Nanobody edits against a bacterial HEPN domain-containing protein

The target is a bacterial HEPN domain-containing protein: MKHDAAVGNALVLYRLESAGEKLTAAKDLLENKHYKDSVSRSYYAIFTAARALLATRQLDSSKHSGVISLFNQHFVKNGFICKDASKWLERAKLYREQADYGDFYIVSREEAEAQIKSATQFIEEVEKAIEKTK

The starting nanobody, numbered sequentially along its chain: DVQLVESGGGLVQPGGSLRLSCAASESIFRGRLMAWYRQGPGEQRELVAVIVSPRLTFYADSVKGRFTISRDNAKNMVYLLMSNLRPEDTAVYYCNRYDKEPWGQGTQVTVSS

Every structure and every effect on binding here is a computed prediction, not a measurement.

Step 1. We begin with S53→H in the nanobody's CDR2, where serine only grazes target E127. Under this edit, predicted affinity goes down. Histidine rests against E127, but binder V52 loses target L16, so the larger ring may unsettle its neighbor. The starting design remains the parent, our best design so far.

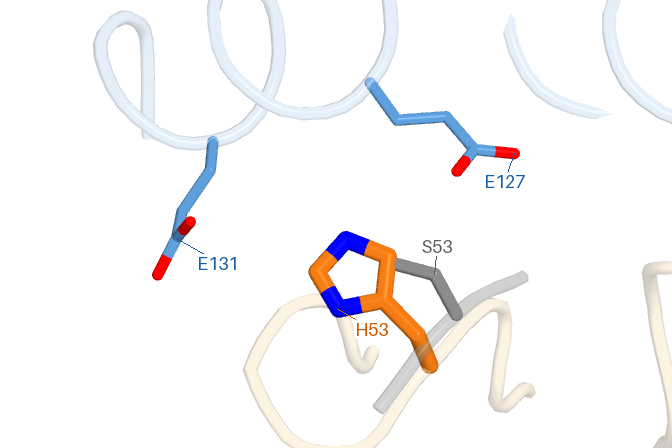
S53→H near target E127 and E131, with the old side chain gray, the new one orange and target residues blue. These views use one predicted model apiece and draw its polar contacts as dashes; the discussion ignores those that don't recur across predictions.

Step 2. We try R30→S in CDR1 with S53→G, L56→I and T57→I in CDR2. R30 touches target T24 and forms a salt bridge with D28, S53 grazes target E127, L56 lies against target E127, I130 and E131, and T57's backbone hydrogen-bonds to target K134. Where these edits are made, predicted affinity falls sharply. The variant cannot be placed reliably, and we cannot single out a cause.

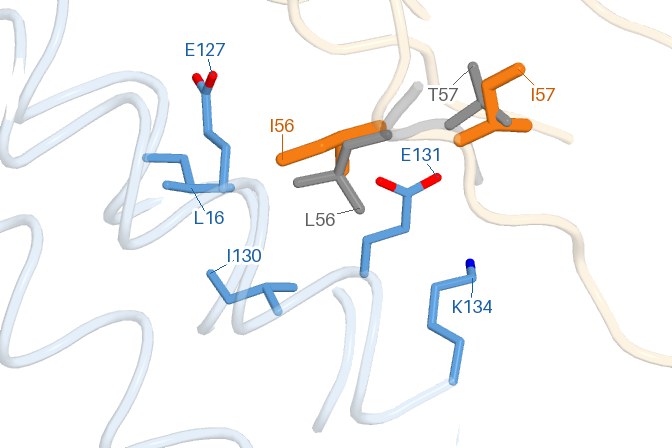
L56→I and T57→I near target E127, I130, E131 and K134.

Step 3. Next come L33→K, F58→Y, Y59→F and, in CDR3, Y98→R. L33 and Y98 both touch target L13 and E17, F58 meets target V7, L13 and K134, and Y59 skims target A6 and V7. This variant is predicted to bind far worse than the parent. Its position is uncertain, though new charges beside the target's greasy L13 are a plausible liability.

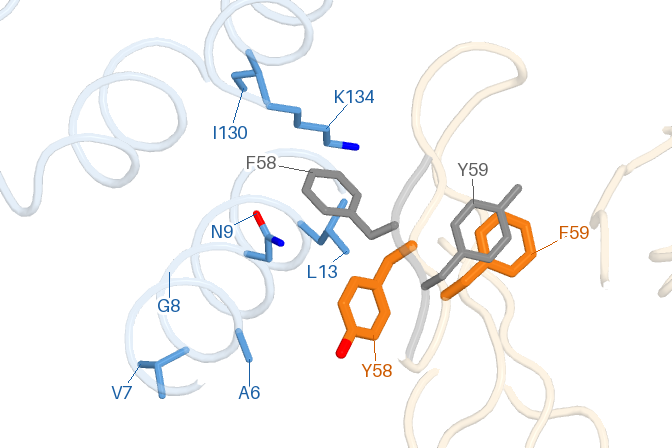
F58→Y and Y59→F near target A6, V7, L13 and K134.

Step 4. Now F58→I alone replaces the ring that spans target V7, L13 and K134. Under this edit, modelled affinity goes down. Isoleucine keeps only L13, and binder L47 loses target D4. Binder S53 and Y98 gain contacts with target E127 and Y14 respectively, but these apparently cannot make up for the ring's reach.

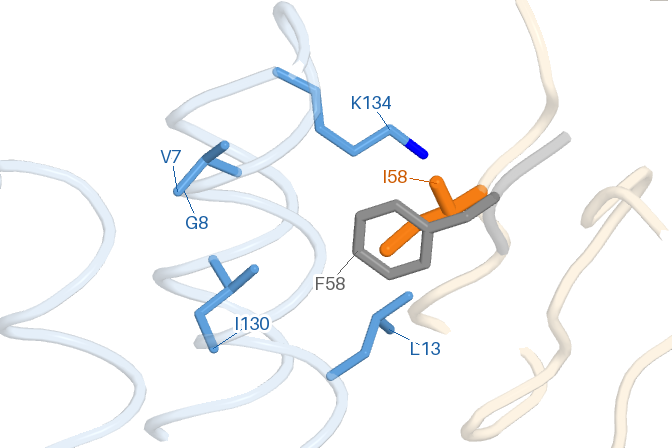
F58→I near target V7, L13 and K134.

Step 5. We combine G31→N, R32→S, R55→L and D99→G. G31 and R55 just brush target G20 and E131 respectively, R32 touches target E21 and forms a salt bridge with E17, and D99 has no lasting contact. Where these edits are made, predicted affinity climbs, and this becomes the parent. N31 settles against target G20 and L23 and hydrogen-bonds to T24, while L55 meets target K128. S32 only grazes target E17, which binder K100 now touches in place of Y98. The new contacts may outweigh the lost salt bridge, but no single edit can take the credit.

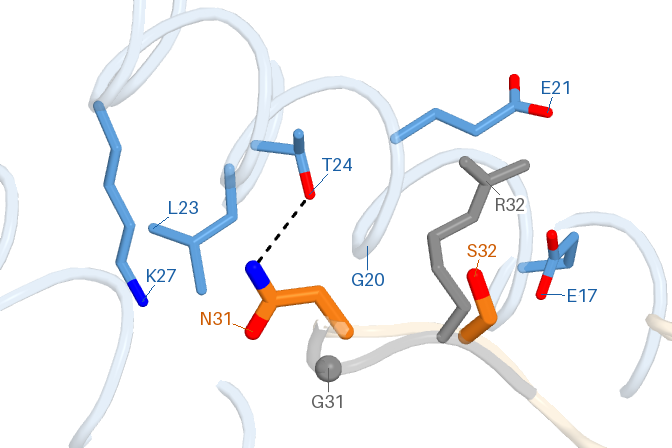
G31→N and R32→S near target E17, G20, E21, L23 and T24.

Step 6. Consider L33→F, L56→F, Y59→R and Y98→D. L33 lies on target L13, L16 and E17, L56 on target E127, I130 and E131, and Y59 skims target A6 and V7. Y98 touches target L13 and hydrogen-bonds to D4. The variant is expected to be a much worse binder than the parent. No dependable arrangement emerges; crowding by the new rings and the altered charges are both suspects.

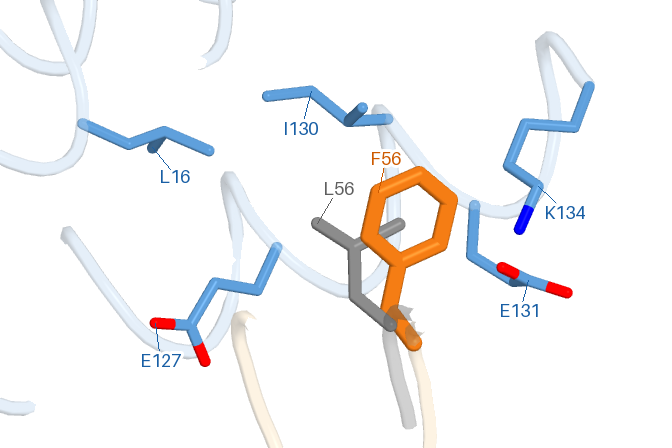
L56→F, overlaid on the parent's pose, near target E127, I130 and E131.

Step 7. We make S32→N, V50→W and F58→I. S32 brushes target E17, V50 touches target L13, and F58 covers target V7, G8, L13 and K134. Under these edits, predicted affinity goes down steeply, leaving the binder's placement unclear. F58→I was already costly alone, and tryptophan may be too big for valine's space.

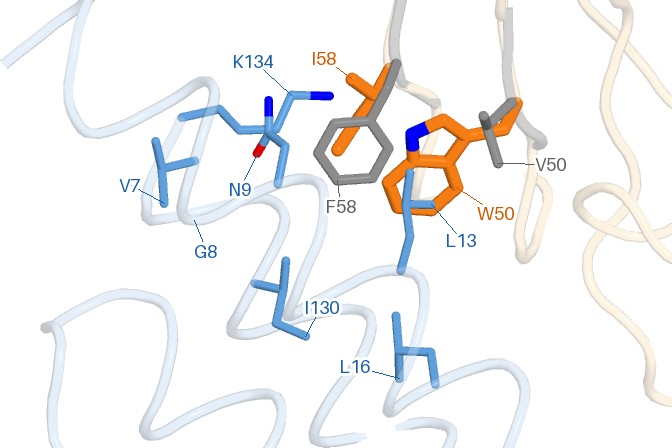
F58→I and V50→W near target V7, L13 and L16.

Step 8. Here we have N31→S, L33→K, S53→T and F58→L. N31 and S53 hydrogen-bond to target T24 and E127 respectively, while L33 and F58 share target L13. Where these edits are made, computed affinity plunges. There is no trustworthy complex to inspect, so blame remains shared among the edits.

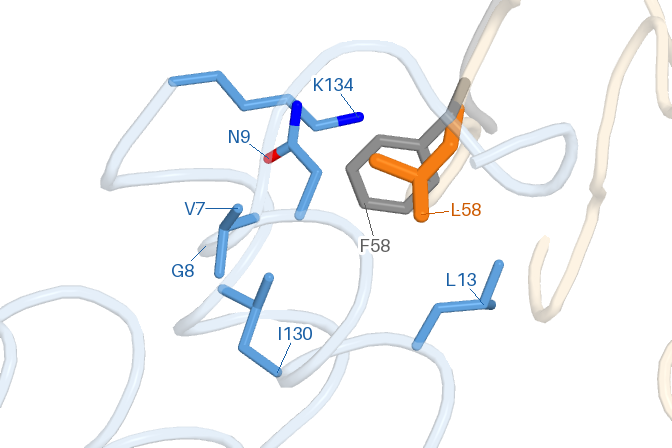
F58→L near target V7, L13 and K134.

Step 9. F58→N puts a small amide where the ring covers target V7, G8, L13 and K134. This variant is predicted to be a worse binder than the parent. Asparagine hydrogen-bonds to V7's backbone and to K134, and binder K100 gains a salt bridge with target E17, but position 58 no longer reaches L13. As with isoleucine, the likely problem is losing a broad nonpolar face.

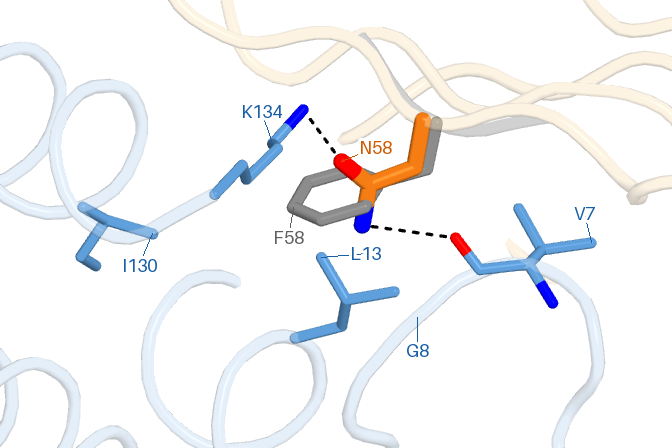
F58→N near target V7, G8, L13 and K134.

Step 10. Y98→D alone replaces the tyrosine that touches target L13 and hydrogen-bonds to D4. Under this edit, predicted affinity drops heavily. Aspartate hydrogen-bonds to target H3 but sits close to the negative E17, and binder K100 loses target E17 and its salt bridge with E21. Charge repulsion and the missing ring probably both contribute.

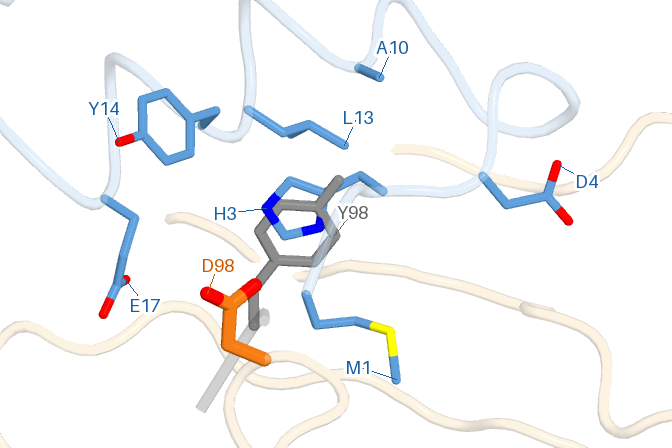
Y98→D near target H3, D4, L13 and E17.

Step 11. T57→I changes a CDR2 residue whose backbone hydrogen-bonds to target K134. Where this edit is made, modelled affinity climbs, and we carry it forward. The backbone bond persists and nothing new appears, so the contacts do not explain the gain. The edit also featured in step 2, a reminder that a losing combination can hide a useful change.

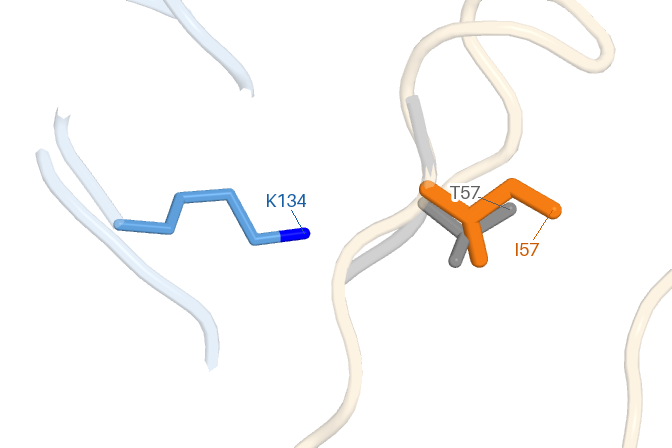
T57→I beside target K134.

Step 12. We try L33→T, L56→Y and F58→Y. L33 touches target L13, L16 and E17, L56 touches target E127, I130 and E131, and F58 touches target V7, L13 and K134. The variant is predicted to bind much worse than the parent and finds no convincing position. Each edit adds a hydroxyl to a nonpolar side chain's site, which may be costly to bury.

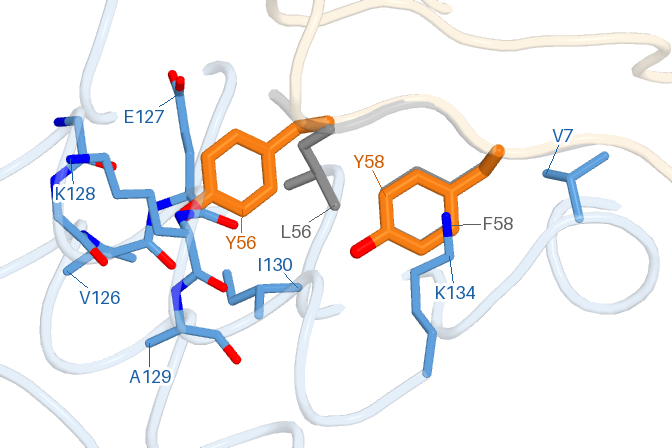
L56→Y and F58→Y, overlaid on the parent's pose, near target V7, E127, I130 and K134.

Step 13. Next are N31→E, L33→Y and V52→N. N31 hydrogen-bonds to target T24, while L33 and V52 share target L16. Under these edits, expected affinity goes down sharply, and the pose is unresolved. An added negative charge near an acidic helix, extra bulk and lost nonpolar contact are all possible causes.

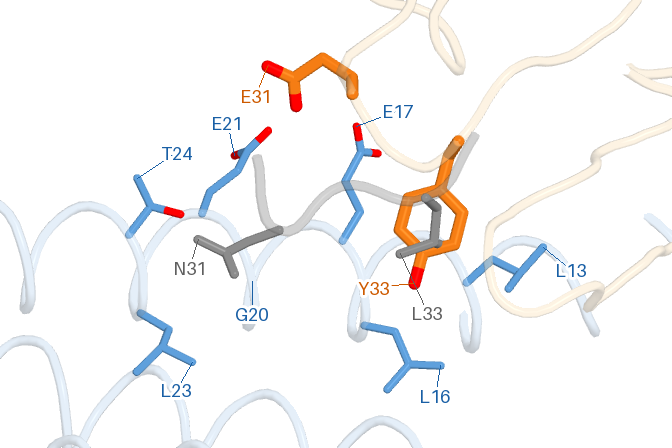
L33→Y and N31→E near target L16, E17, E21 and T24.

Step 14. We combine R30→V, L33→A, V52→R and R97→P. R30 forms a salt bridge with target D28, L33 touches target L13, L16 and E17, V52 touches target L16 and E127, and R97 grazes target E17. Where these edits are made, predicted affinity falls a long way. The binder shifts, and R52 forms salt bridges with target E17 and E127. However, V30 and P97 make no steady contact, A33 keeps only its backbone bond to E17, and binder N31 loses target G20, L23 and T24. The new bridges apparently cannot repay CDR1's losses.

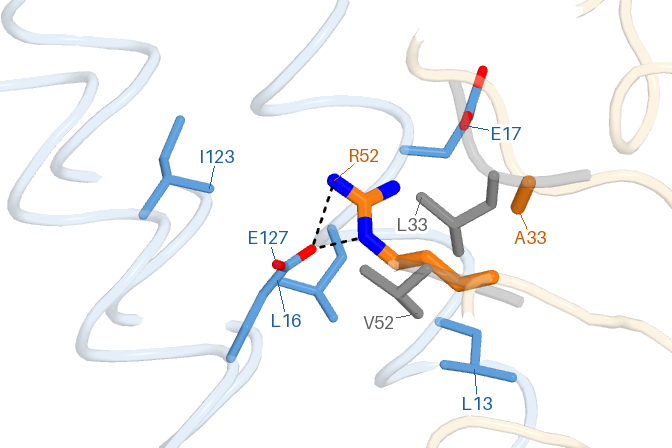
V52→R and L33→A near target L13, L16, E17 and E127.

Step 15. Now take N31→D, L55→D, F58→M and Y59→F. N31 hydrogen-bonds to target T24, L55 meets target K128, F58 spans target V7, L13 and K134, and Y59 skims target A6 and V7. This variant is modelled as a far worse binder than the parent, with no reliable placement. Adding aspartates opposite a glutamate-rich surface may hurt, as may losing the F58 ring.

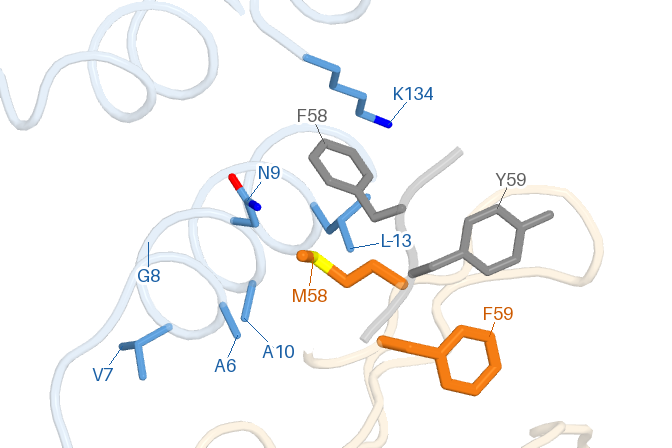
F58→M and Y59→F near target A6, V7, L13 and K134.

Step 16. We make L33→V, P54→E and Y59→F. L33 touches target L13, L16 and E17, with a backbone hydrogen bond to E17; P54 has no lasting contact, and Y59 skims target A6 and V7. Under these edits, predicted affinity goes up, giving us a new parent. V33 gives up L13 but keeps the rest, E54 and F59 contact the target as little as their predecessors did, and binder Y98 gains target Y14. A compact nonpolar residue may suit position 33, but these contacts do not settle which edit helps.

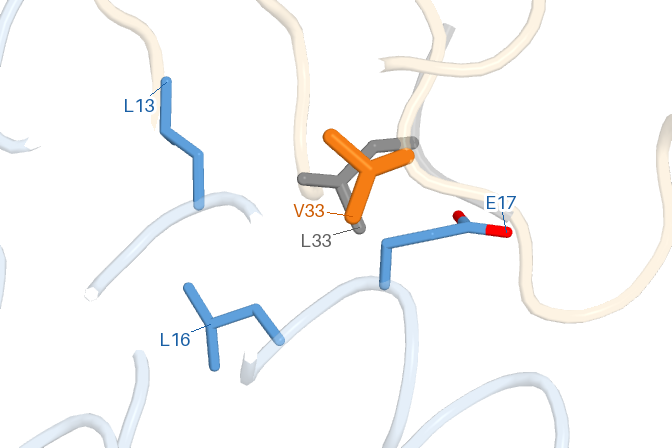
L33→V near target L13, L16 and E17.

Step 17. Consider V50→S, S53→V, R97→D and Y98→V. V50 and Y98 share target L13, S53 hydrogen-bonds to target E127, and R97 now forms salt bridges with target E17 and E21. Where these edits are made, computed affinity drops steeply. The pose is uncertain, but reversing a charge opposite those glutamates and thinning the cover over L13 are plausible reasons.

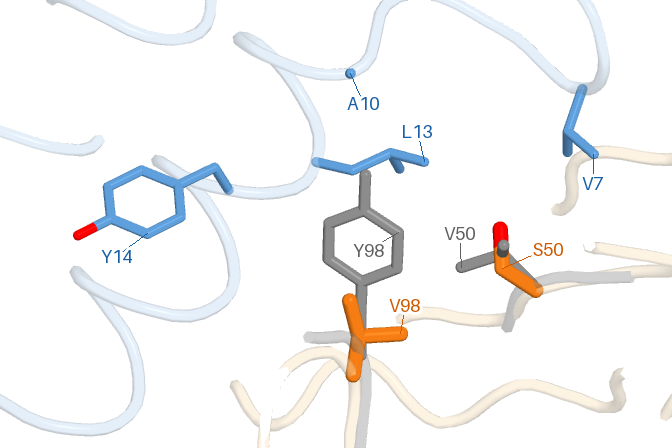
Y98→V and V50→S, overlaid on the parent's pose, near target L13 and Y14.

Step 18. We try N31→S, S32→G, F58→Y and R97→N. N31 hydrogen-bonds to target T24, S32 brushes target E17, F58 spans target V7, L13 and K134, and R97 pairs with target E17 and E21. The variant is predicted to be a much worse binder than the parent and cannot be positioned with confidence. Removing R97's charge may matter, though it is never tested alone.

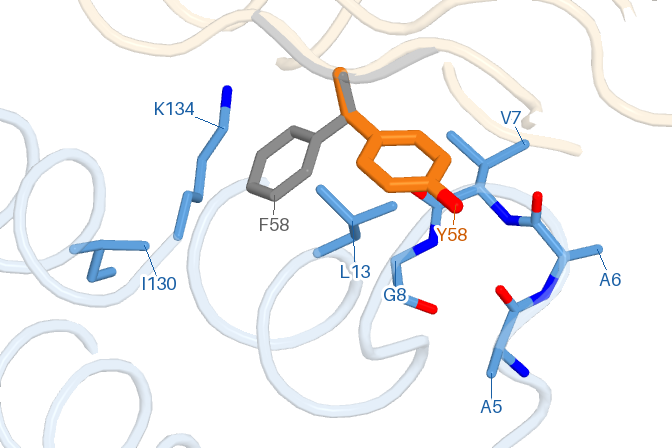
F58→Y, overlaid on the parent's pose, near target V7, L13 and K134.

Our best design is the one from step 16, which also carries the edits of steps 5 and 11. It has a confidently modelled interface and is predicted to bind far better than the start: DVQLVESGGGLVQPGGSLRLSCAASESIFRNSVMAWYRQGPGEQRELVAVIVSELLIFFADSVKGRFTISRDNAKNMVYLLMSNLRPEDTAVYYCNRYGKEPWGQGTQVTVSS

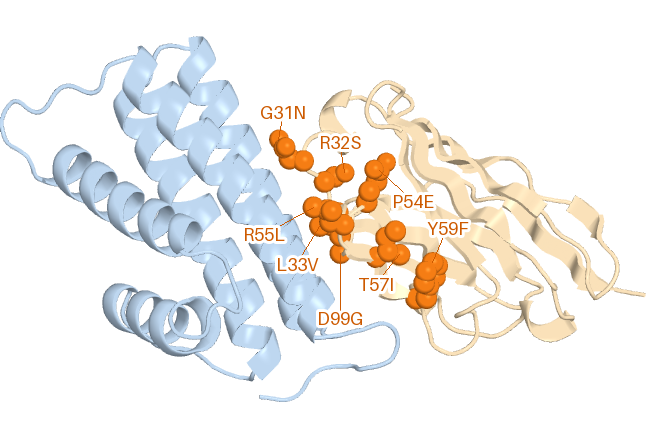
The final complex, with the target pale blue, the binder pale orange and side chains that differ from the start as orange spheres.

So what does this target want? The predictions favor nonpolar cover over target V7, L13, Y14 and L16, supplied by binder V33, L47, V50, V52, F58 and Y98. The rings at 58 and 98 have the most direct support, since each single replacement tried there lowers predicted affinity. Along the target's C-terminal helix and tail, the favored design uses leucines at 55 and 56, a small serine at 53 to hydrogen-bond to target E127, and isoleucine at 57, whose backbone holds target K134.

The predictions also favor positive partners for the target's acids: binder R97 and K100 at target E17 and E21, and binder R30 at target D28, with the neutral N31 bonding to target T24. They argue against a negative charge near target E17 and against trading ring contact for hydrogen bonds. Bulky or polar replacements at binder 33, 50 and 52 also look risky, although those appear only in combinations.